The surface this binder covers on its target, a bacterial DUF309 domain-containing protein, is mostly helical. An acidic stretch runs beside several aromatic side chains, and a short loop leads into a helix bearing an arginine.

The target sequence is: MDALPLALRQGVEEFNRAYFFEAHETLEDLWRETHGPLRTFYQGLIQLAVGFYHLTNGNRRGAQNLLAKGLDKLEGFLPRCQEIDVAALYRDTRHWLERVKAAAPQETLAVDPAQLPKISWVRGEQITV

The starting binder, a 90-residue minibinder, is: MTEYERRLEETIEYAKESAKKKGVEGKTDKAIEKLRSFRNYKEEAKNYPEEYVKLVVRESAKYIMRELLKAGLEEKTAGKTVSLFLELFY

A model of the two together, with the target as the first chain:
């Protein structure tokens, strides 16, 4: 079993720990060596990582822009891709994007890293309604 | 003045004001100089592969972060400066 790149596993681990700058570096290295449709998938993940990097650093303009672009790319990979639950990531990220868009210009969003979206793995065998 | 140049100046001004508030204005010069070196980079970058540009940007972001922290800026303030810099390209 394997098939999944080590860099993808590492980038996901970093993302889930809110190490967003590191996650984007790792996923960029993967993206650079990737061809075909998965290149777009990884770019979507990179844009989410950079978007959350912006968010955690108080750059709401950057966060809004990058989260929207990343979601747009991931839409083509619903509900699952590379053993990742893209539907869950998409839903959770969209929730945050709506919060960022709805916040008043001077409002300080309380961003607890523990409450940011996580990338979850699935085996592709389980579909729960 | 282009939107890129305007946002770069915003980033530089944010870093300078943060340094002034923290009392370390003279200690951030290396980070400020690095930021200023990007003044014409948007146009120059068009002549290079995207992969190369991304590498230059991420290594420069790491350099800027390091120099701001060494100067005594708080992690949140240095992090925002780097975020504003990255936004020029992401």
């Amino acid at each position: 079993m394997d098939a999944l790149p080590l860099a993808l596993r590492q980038g996901v681990e970093e993302f889930n720990r809110a190490y967003f700058f590191e996650a984007h570096e790792t996923l960029e290295d993967l993206w650079r060596e990737t061809h075909g449709p998965l290149r777009t998938f990884y770019q979507g993940l990179i844009q989410l990582a950079v978007g959350f990097y912006h968010l955690t650093n108080g750059n709401r303009r950057g966060a809004q822009n990058l989260l929207a672009k990343g979601l747009d790319k991931l839409e083509g990979f619903l509900p699952r891709c590379q053993e990742i639950d893209v539907a869950a990531l998409y839903r959770d990220t969209r929730h945050w994007l709506e919060r960022v868009k709805a916040a008043a210009p001077q409002e300080t969003l309380a961003v607890d890293p523990a409450q940011l979206p996580k990338i979850s793995w699935v085996r592709g065998e389980q579909i729960t309604v | 003045m282009t939107e890129y140049e305007r946002r770069l100046e915003e980033t530089i001004e944010y870093a300078k004001e943060s340094a002034k508030k923290k009392g370390v204005e003279g200690k951030t010069d290396k980070a400020i100089e690095k930021l200023r070196s990007f003044r014409n980079y948007k146009e120059e970058a068009k002549n290079y592969p995207e992969e190369y540009v991304k590498l230059v940007v991420r290594e420069s972001a790491k350099y800027i972060m390091r120099e701001l922290l060494k100067a005594g800026l708080e992690e949140k303030t240095a992090g925002k400066t780097v975020s504003l810099f990255l936004e020029l390209f992401y």

All structures and outcomes here are computed predictions, untested by experiment. A letter with a number, such as F21, always denotes a target residue, while binder residues go by position. The binder docks mainly through helix 3, against F21 and E25 to R32, and helix 4, against Y53 to G62. Each step modifies the template, the best design so far.

We begin with A to G at position 19, which has no steady target contact, and K to R at position 80, which grazes N57 and G58. Built from the starting template, this variant is predicted to be a far weaker binder. The arginine hydrogen-bonds to the backbone of N57 and G58, but position 58 loses its salt bridge to E28. The contacts leave the size of the drop unexplained; glycine may destabilize helix 1.

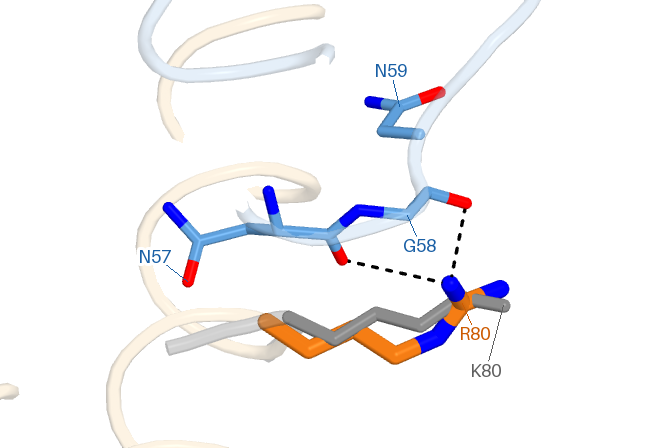
K to R at position 80 beside N57, G58 and N59, with the old side chain gray, the new one orange and target residues blue. Each close-up shows one of several predicted models, with close polar atoms joined by dashes; the text counts only contacts that most of the models share.

Next come R to Y at position 58, E to Q at 59 and L to F at 84. The arginine salt-bridges E28 and D29, the glutamate lies near the like-charged E25, and the leucine brushes N59 and R61. Predicted association is strongly disfavored relative to the template. No reliable docking emerges, plausibly because the acidic stretch loses a positive partner.

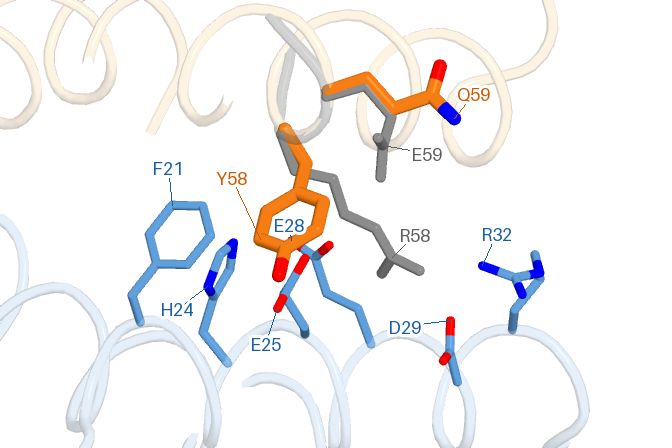
R to Y at position 58 and E to Q at 59, overlaid on the template's pose near E25, E28 and D29.

Now take R to Y at position 7, which sits near the like-charged R61, and K to N at 54, which grazes E28. The pair raises predicted affinity and becomes the template. The tyrosine packs against R61, while the asparagine lightly touches E28 and W31. Replacing repulsion with packing is a likely reason, though neither substitution is tested alone.

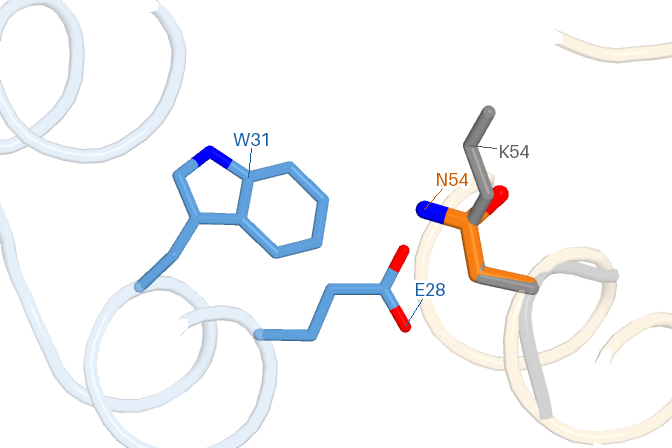
K to N at position 54, with E28 and W31.

Consider E to S at position 50, which rests on W31, with E to K at 87, which hydrogen-bonds to N59 and salt-bridges R61. It would seem that these leave predicted affinity much lower. The binder finds no settled placement, perhaps because lysine confronts R61 with another positive charge.

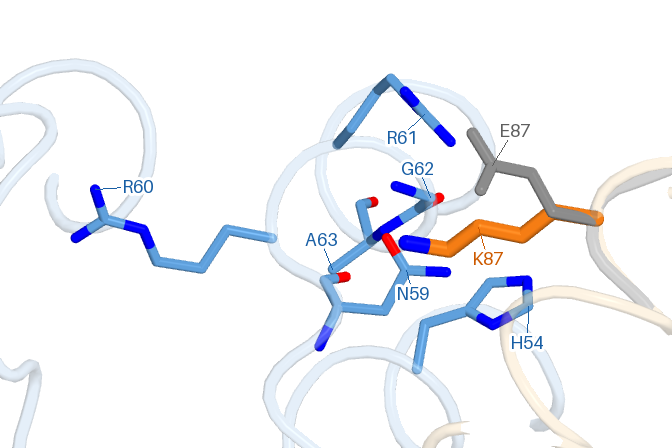
E to K at position 87, overlaid on the template's pose near N59 and R61.

The following step combines E to G at position 51, K to R at 80 and E to A at 87. Position 51 packs on W31 and R32 and salt-bridges R39, position 80 skims N57 and G58, and position 87 pairs with R61. Together they render the binder more potent in predicted binding, and all are carried forward. The arginine hydrogen-bonds to the G58 backbone, and position 83 gains packing on N57. Glycine and alanine make only slight contact, and the salt bridges to R39 and R61 disappear, so the contacts do not readily explain the gain.

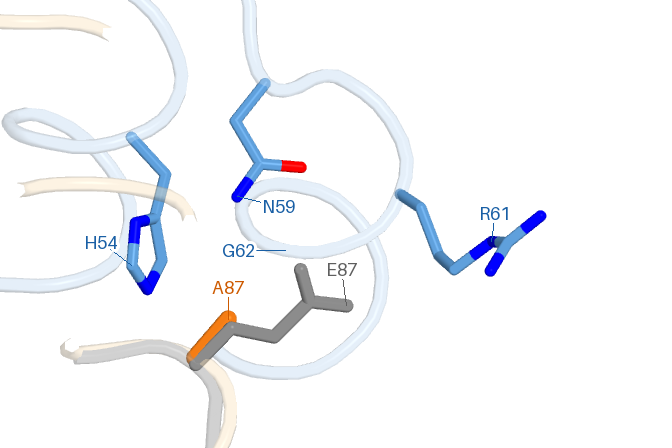
E to A at position 87, with H54, N59, R61 and G62.

Within helix 4, we try S to E at position 83, which hydrogen-bonds to H54 and N59, and L to K at 86, which packs on F21 and Y53. The computed verdict is strongly destabilizing for binding. The complex is left undefined. Probably a snug polar site and an aromatic patch are poor homes for these long, charged side chains.

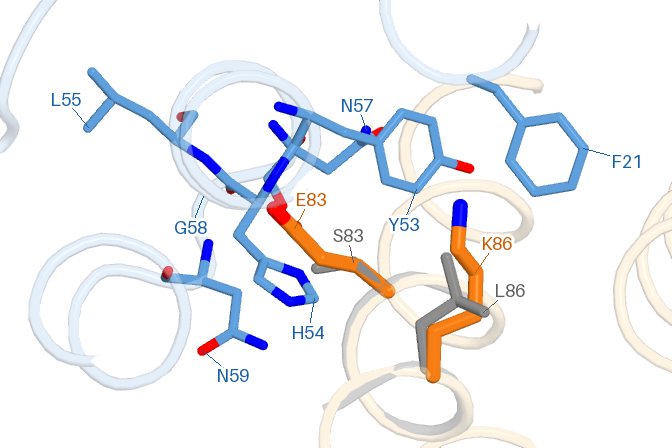
S to E at position 83 and L to K at 86, overlaid on the template's pose near F21, Y53, H54 and N59.

Then come N to L at position 54, which in this template hydrogen-bonds to E28, and A to E at 87, which brushes H54 and N59. This variant is predicted to be the stronger binder and becomes the template. Leucine packs on E28 and W31, the restored glutamate engages N59 and R61, and the glutamate at position 10 regains its own salt bridge to R61. Nonpolar packing and charge pairing may both contribute.

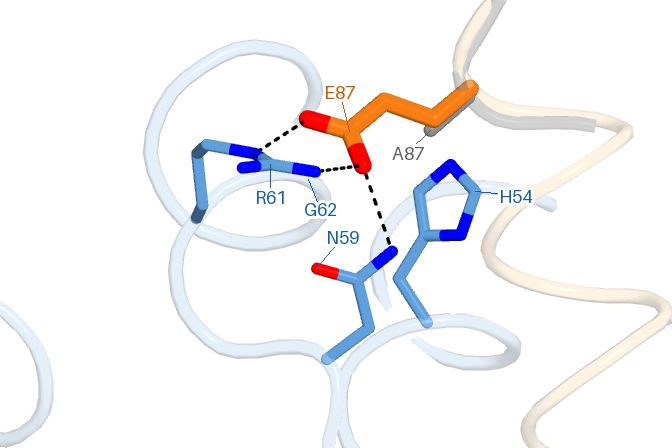
A to E at position 87, with H54, N59, R61 and G62.

Take E to A at position 50, against W31, with L to K at 86, against F21 and Y53. Modelled association is heavily disfavored relative to the template. No dependable arrangement appears. Lysine at 86 has now accompanied two large losses, suggesting that the aromatic patch resists charge.

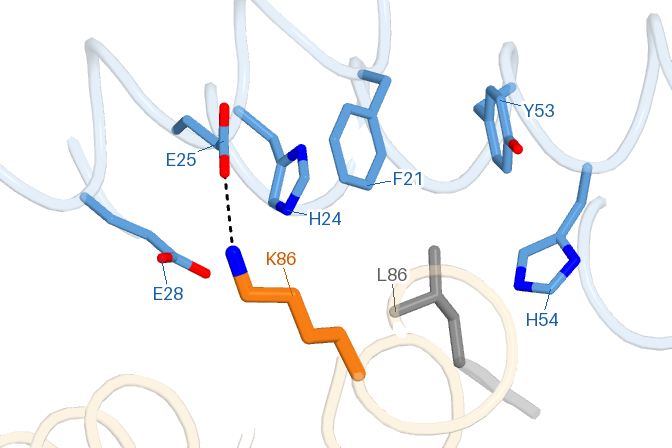
L to K at position 86, with F21, E25 and Y53.

We turn to L to A at position 54, which packs on E28 and W31, and G to K at 79, which just reaches Y53 and N57. These sharply lower predicted affinity, and the docking becomes uncertain. Alanine probably covers less of W31, and lysine may not fit where glycine sat.

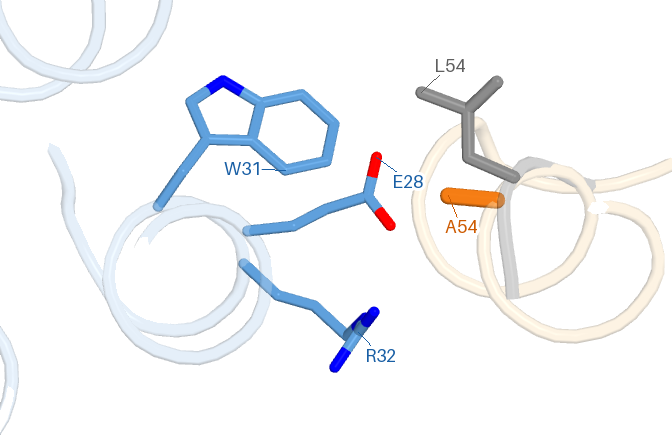
L to A at position 54, overlaid on the template's pose near E28, W31 and R32.

Two salt bridges are involved in E to Q at position 10, the partner of R61, and K to W at 62, which pairs with E25 and packs on F21. They appear to leave predicted affinity lower. Glutamine makes no steady contact, while tryptophan keeps the packing and hydrogen-bonds to E25. That retained contact may cushion the loss of both charge pairs.

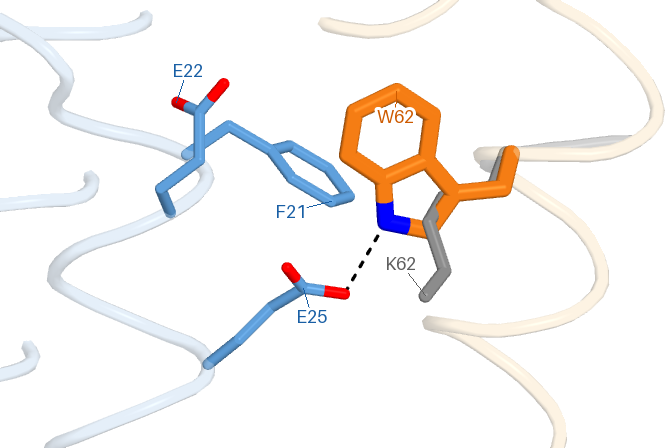
K to W at position 62, with F21, E22 and E25.

Next are Y to Q at position 7, which lies against R61, and S to H at 83, which packs on Y53 and bonds to H54 and N59. They render the binder far less potent in predicted binding. No trustworthy complex forms; a ring may be too bulky for the serine's site.

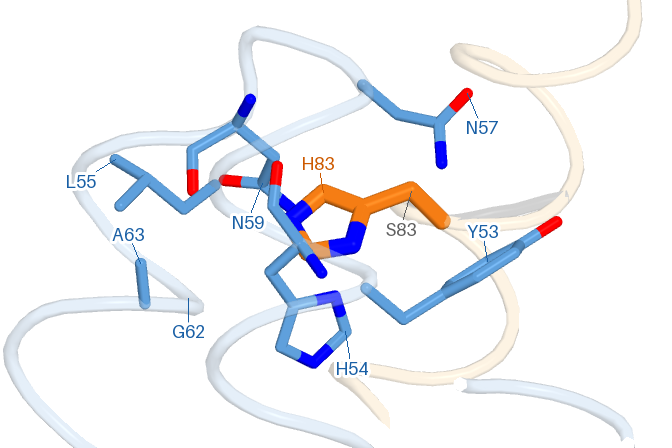
S to H at position 83, overlaid on the template's pose near Y53, H54 and N59.

Another step joins E to Q at position 50, on W31, L to A at 86, on F21 and Y53, and Y to R at 90. That terminal tyrosine packs on H24, V50 and L66 and hydrogen-bonds to H24 and E28. The predicted effect on binding is severely destabilizing. The binder has no clear placement, likely because much of its nonpolar contact is stripped away.

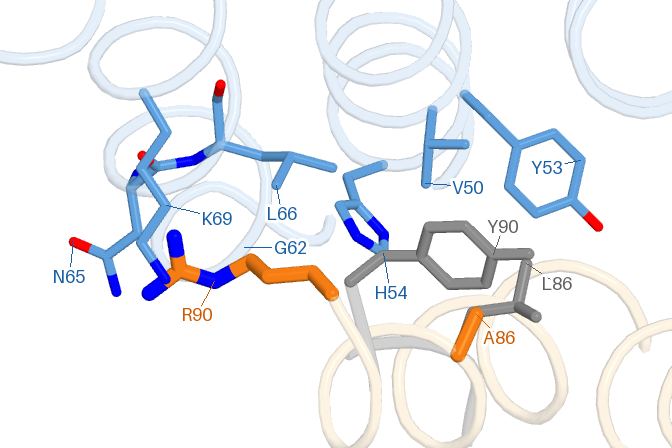
Y to R at position 90 and L to A at 86, overlaid on the template's pose near V50, Y53 and L66.

Now consider L to E at position 54, against E28 and W31, and S to Q at 83, bonded to H54 and N59. The variant is expected to bind far more weakly than the template. Its docking is unresolved. Glutamate could repel E28, and glutamine could crowd the serine's site.

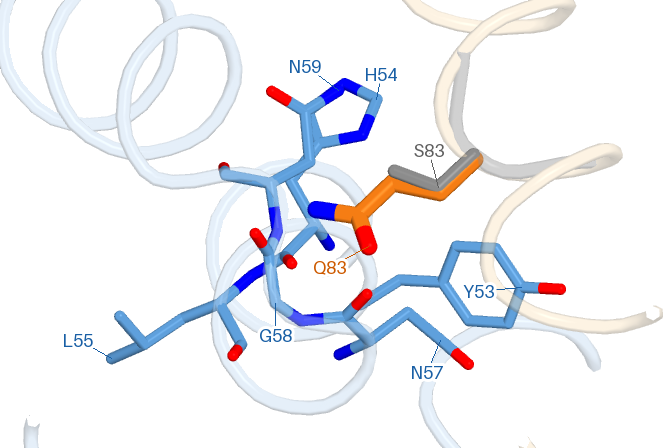
S to Q at position 83, overlaid on the template's pose near Y53, H54 and N59.

Both E to L at position 10 and E to R at 87 replace salt-bridge partners of R61. Predicted association is strongly disfavored, with no convincing binding mode. As with lysine earlier, a positive charge at 87 probably repels R61.

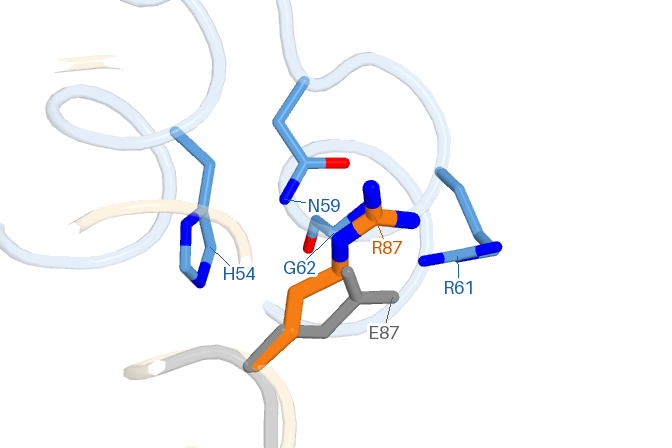
E to R at position 87, overlaid on the template's pose near N59 and R61.

We next make L to I at position 54, R to K at 58 and E to Q at 87. The leucine packs on E28 and W31, the arginine salt-bridges E25, E28 and D29, and the glutamate pairs with R61. These greatly lower computed affinity. Isoleucine only grazes its neighbors, lysine bridges only E28, and glutamine hydrogen-bonds to N59 and R61 without a charge pair. Even similar side chains seem unable to reproduce the original shape and reach.

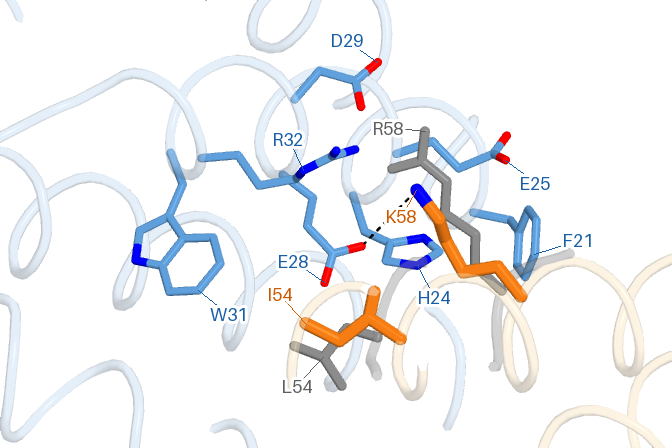
R to K at position 58 and L to I at 54, with E25, E28, D29 and W31.

Take L to Q at position 55, which now only brushes R32, with Y to F at 90, which hydrogen-bonds to H24 and E28. It would seem that predicted affinity ends up much lower. Glutamine has no steady contact, and phenylalanine still packs on H24 and V50 but loses L66 and the hydrogen bonds. The missing hydroxyl is a plausible cause, although it is not isolated here.

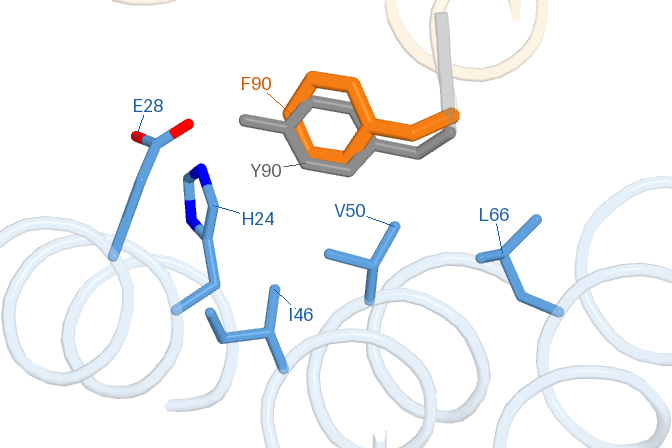
Y to F at position 90, with H24, E28, V50 and L66.

In helix 3, we pair E to Q at position 50, on W31, with R to G at 58, on the acidic stretch. This renders the binder much less potent in modelled binding. No stable docking is found; glycine removes the arginine's salt bridges and may also loosen the helix.

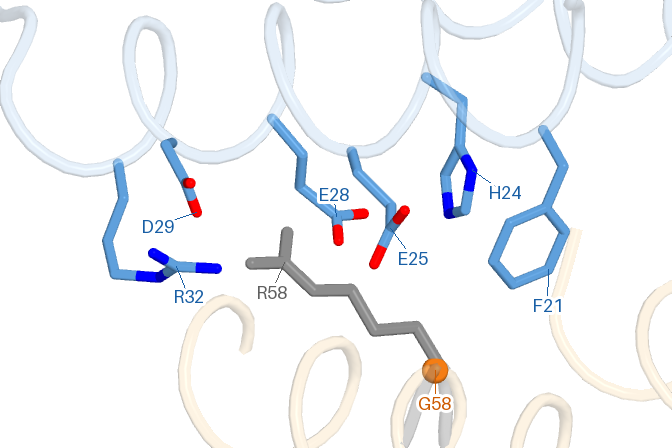
R to G at position 58, overlaid on the template's pose near E25, E28 and D29.

Then come R to L at position 58, S to H at 83 and E to W at 87, which respectively engage the acidic stretch, H54 and N59, and R61. The computed verdict is strongly destabilizing for binding. The placement is undetermined, presumably because both docking helices lose polar anchors while helix 4 gains bulk.

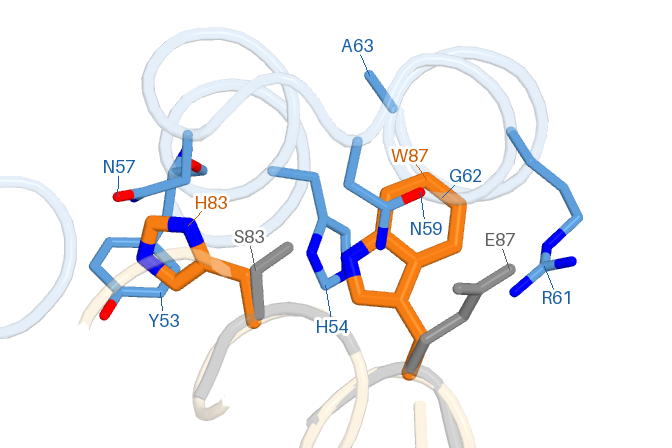
E to W at position 87 and S to H at 83, overlaid on the template's pose near H54, N59 and R61.

Consider L to Q at position 55, just touching R32, with S to Q at 83, nestled against Y53, H54 and N59. This variant is predicted to be a far weaker binder, with no reliable docking. Every larger replacement at 83 accompanies a large loss, suggesting limited room, though each comes with other substitutions.

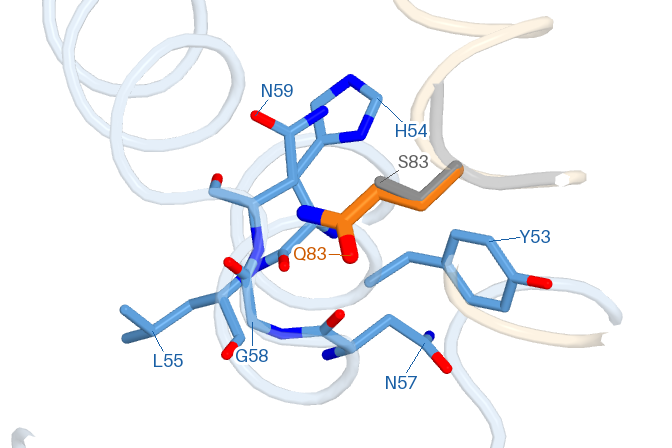
S to Q at position 83, overlaid on the template's pose near Y53, H54, N57 and N59.

The best design overall is therefore the template made in the seventh step: MTEYERYLEETIEYAKESAKKKGVEGKTDKAIEKLRSFRNYKEEAKNYPEGYVLLVVRESAKYIMRELLKAGLEEKTAGRTVSLFLELFY

It differs from the start by R to Y at position 7, E to G at 51, K to L at 54 and K to R at 80. Its interface is confidently modelled, and it is predicted to bind far better than the starting design.

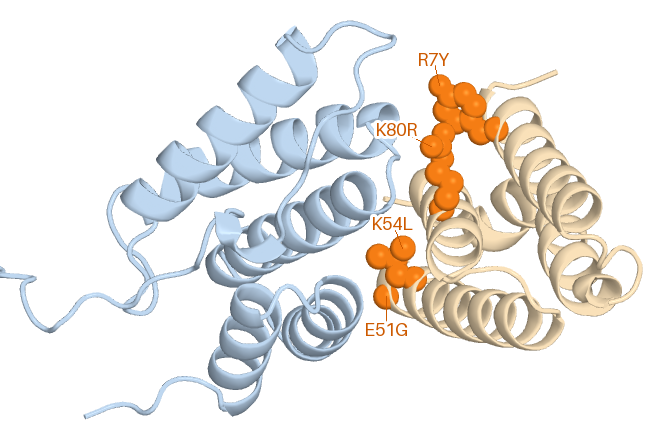
The final complex, with the target pale blue, the binder pale orange and side chains that differ from the start as orange spheres.

Since substitutions always come in groups, the preferences of single positions are inferences. On the acidic stretch, the predictions favor arginine at 58, spanning E25, E28 and D29, and lysine at 62, pairing with E25. They favor leucine at 54 against W31, leucine at 86 against F21 and Y53, and tyrosine at 90, whose ring meets V50 and L66 while its hydroxyl reaches H24 and E28. Position 83 appears to need a small polar side chain for H54 and N59. Around R61, they favor tyrosine at 7 and glutamates at 10 and 87, although alanine at 87 is tolerated. Glutamate at 50, resting on W31, is best retained, as no variant replacing it docks reliably. They disfavor positive charge facing R61, negative charge beside E28, bulk at 83, and charge or lost packing at 86.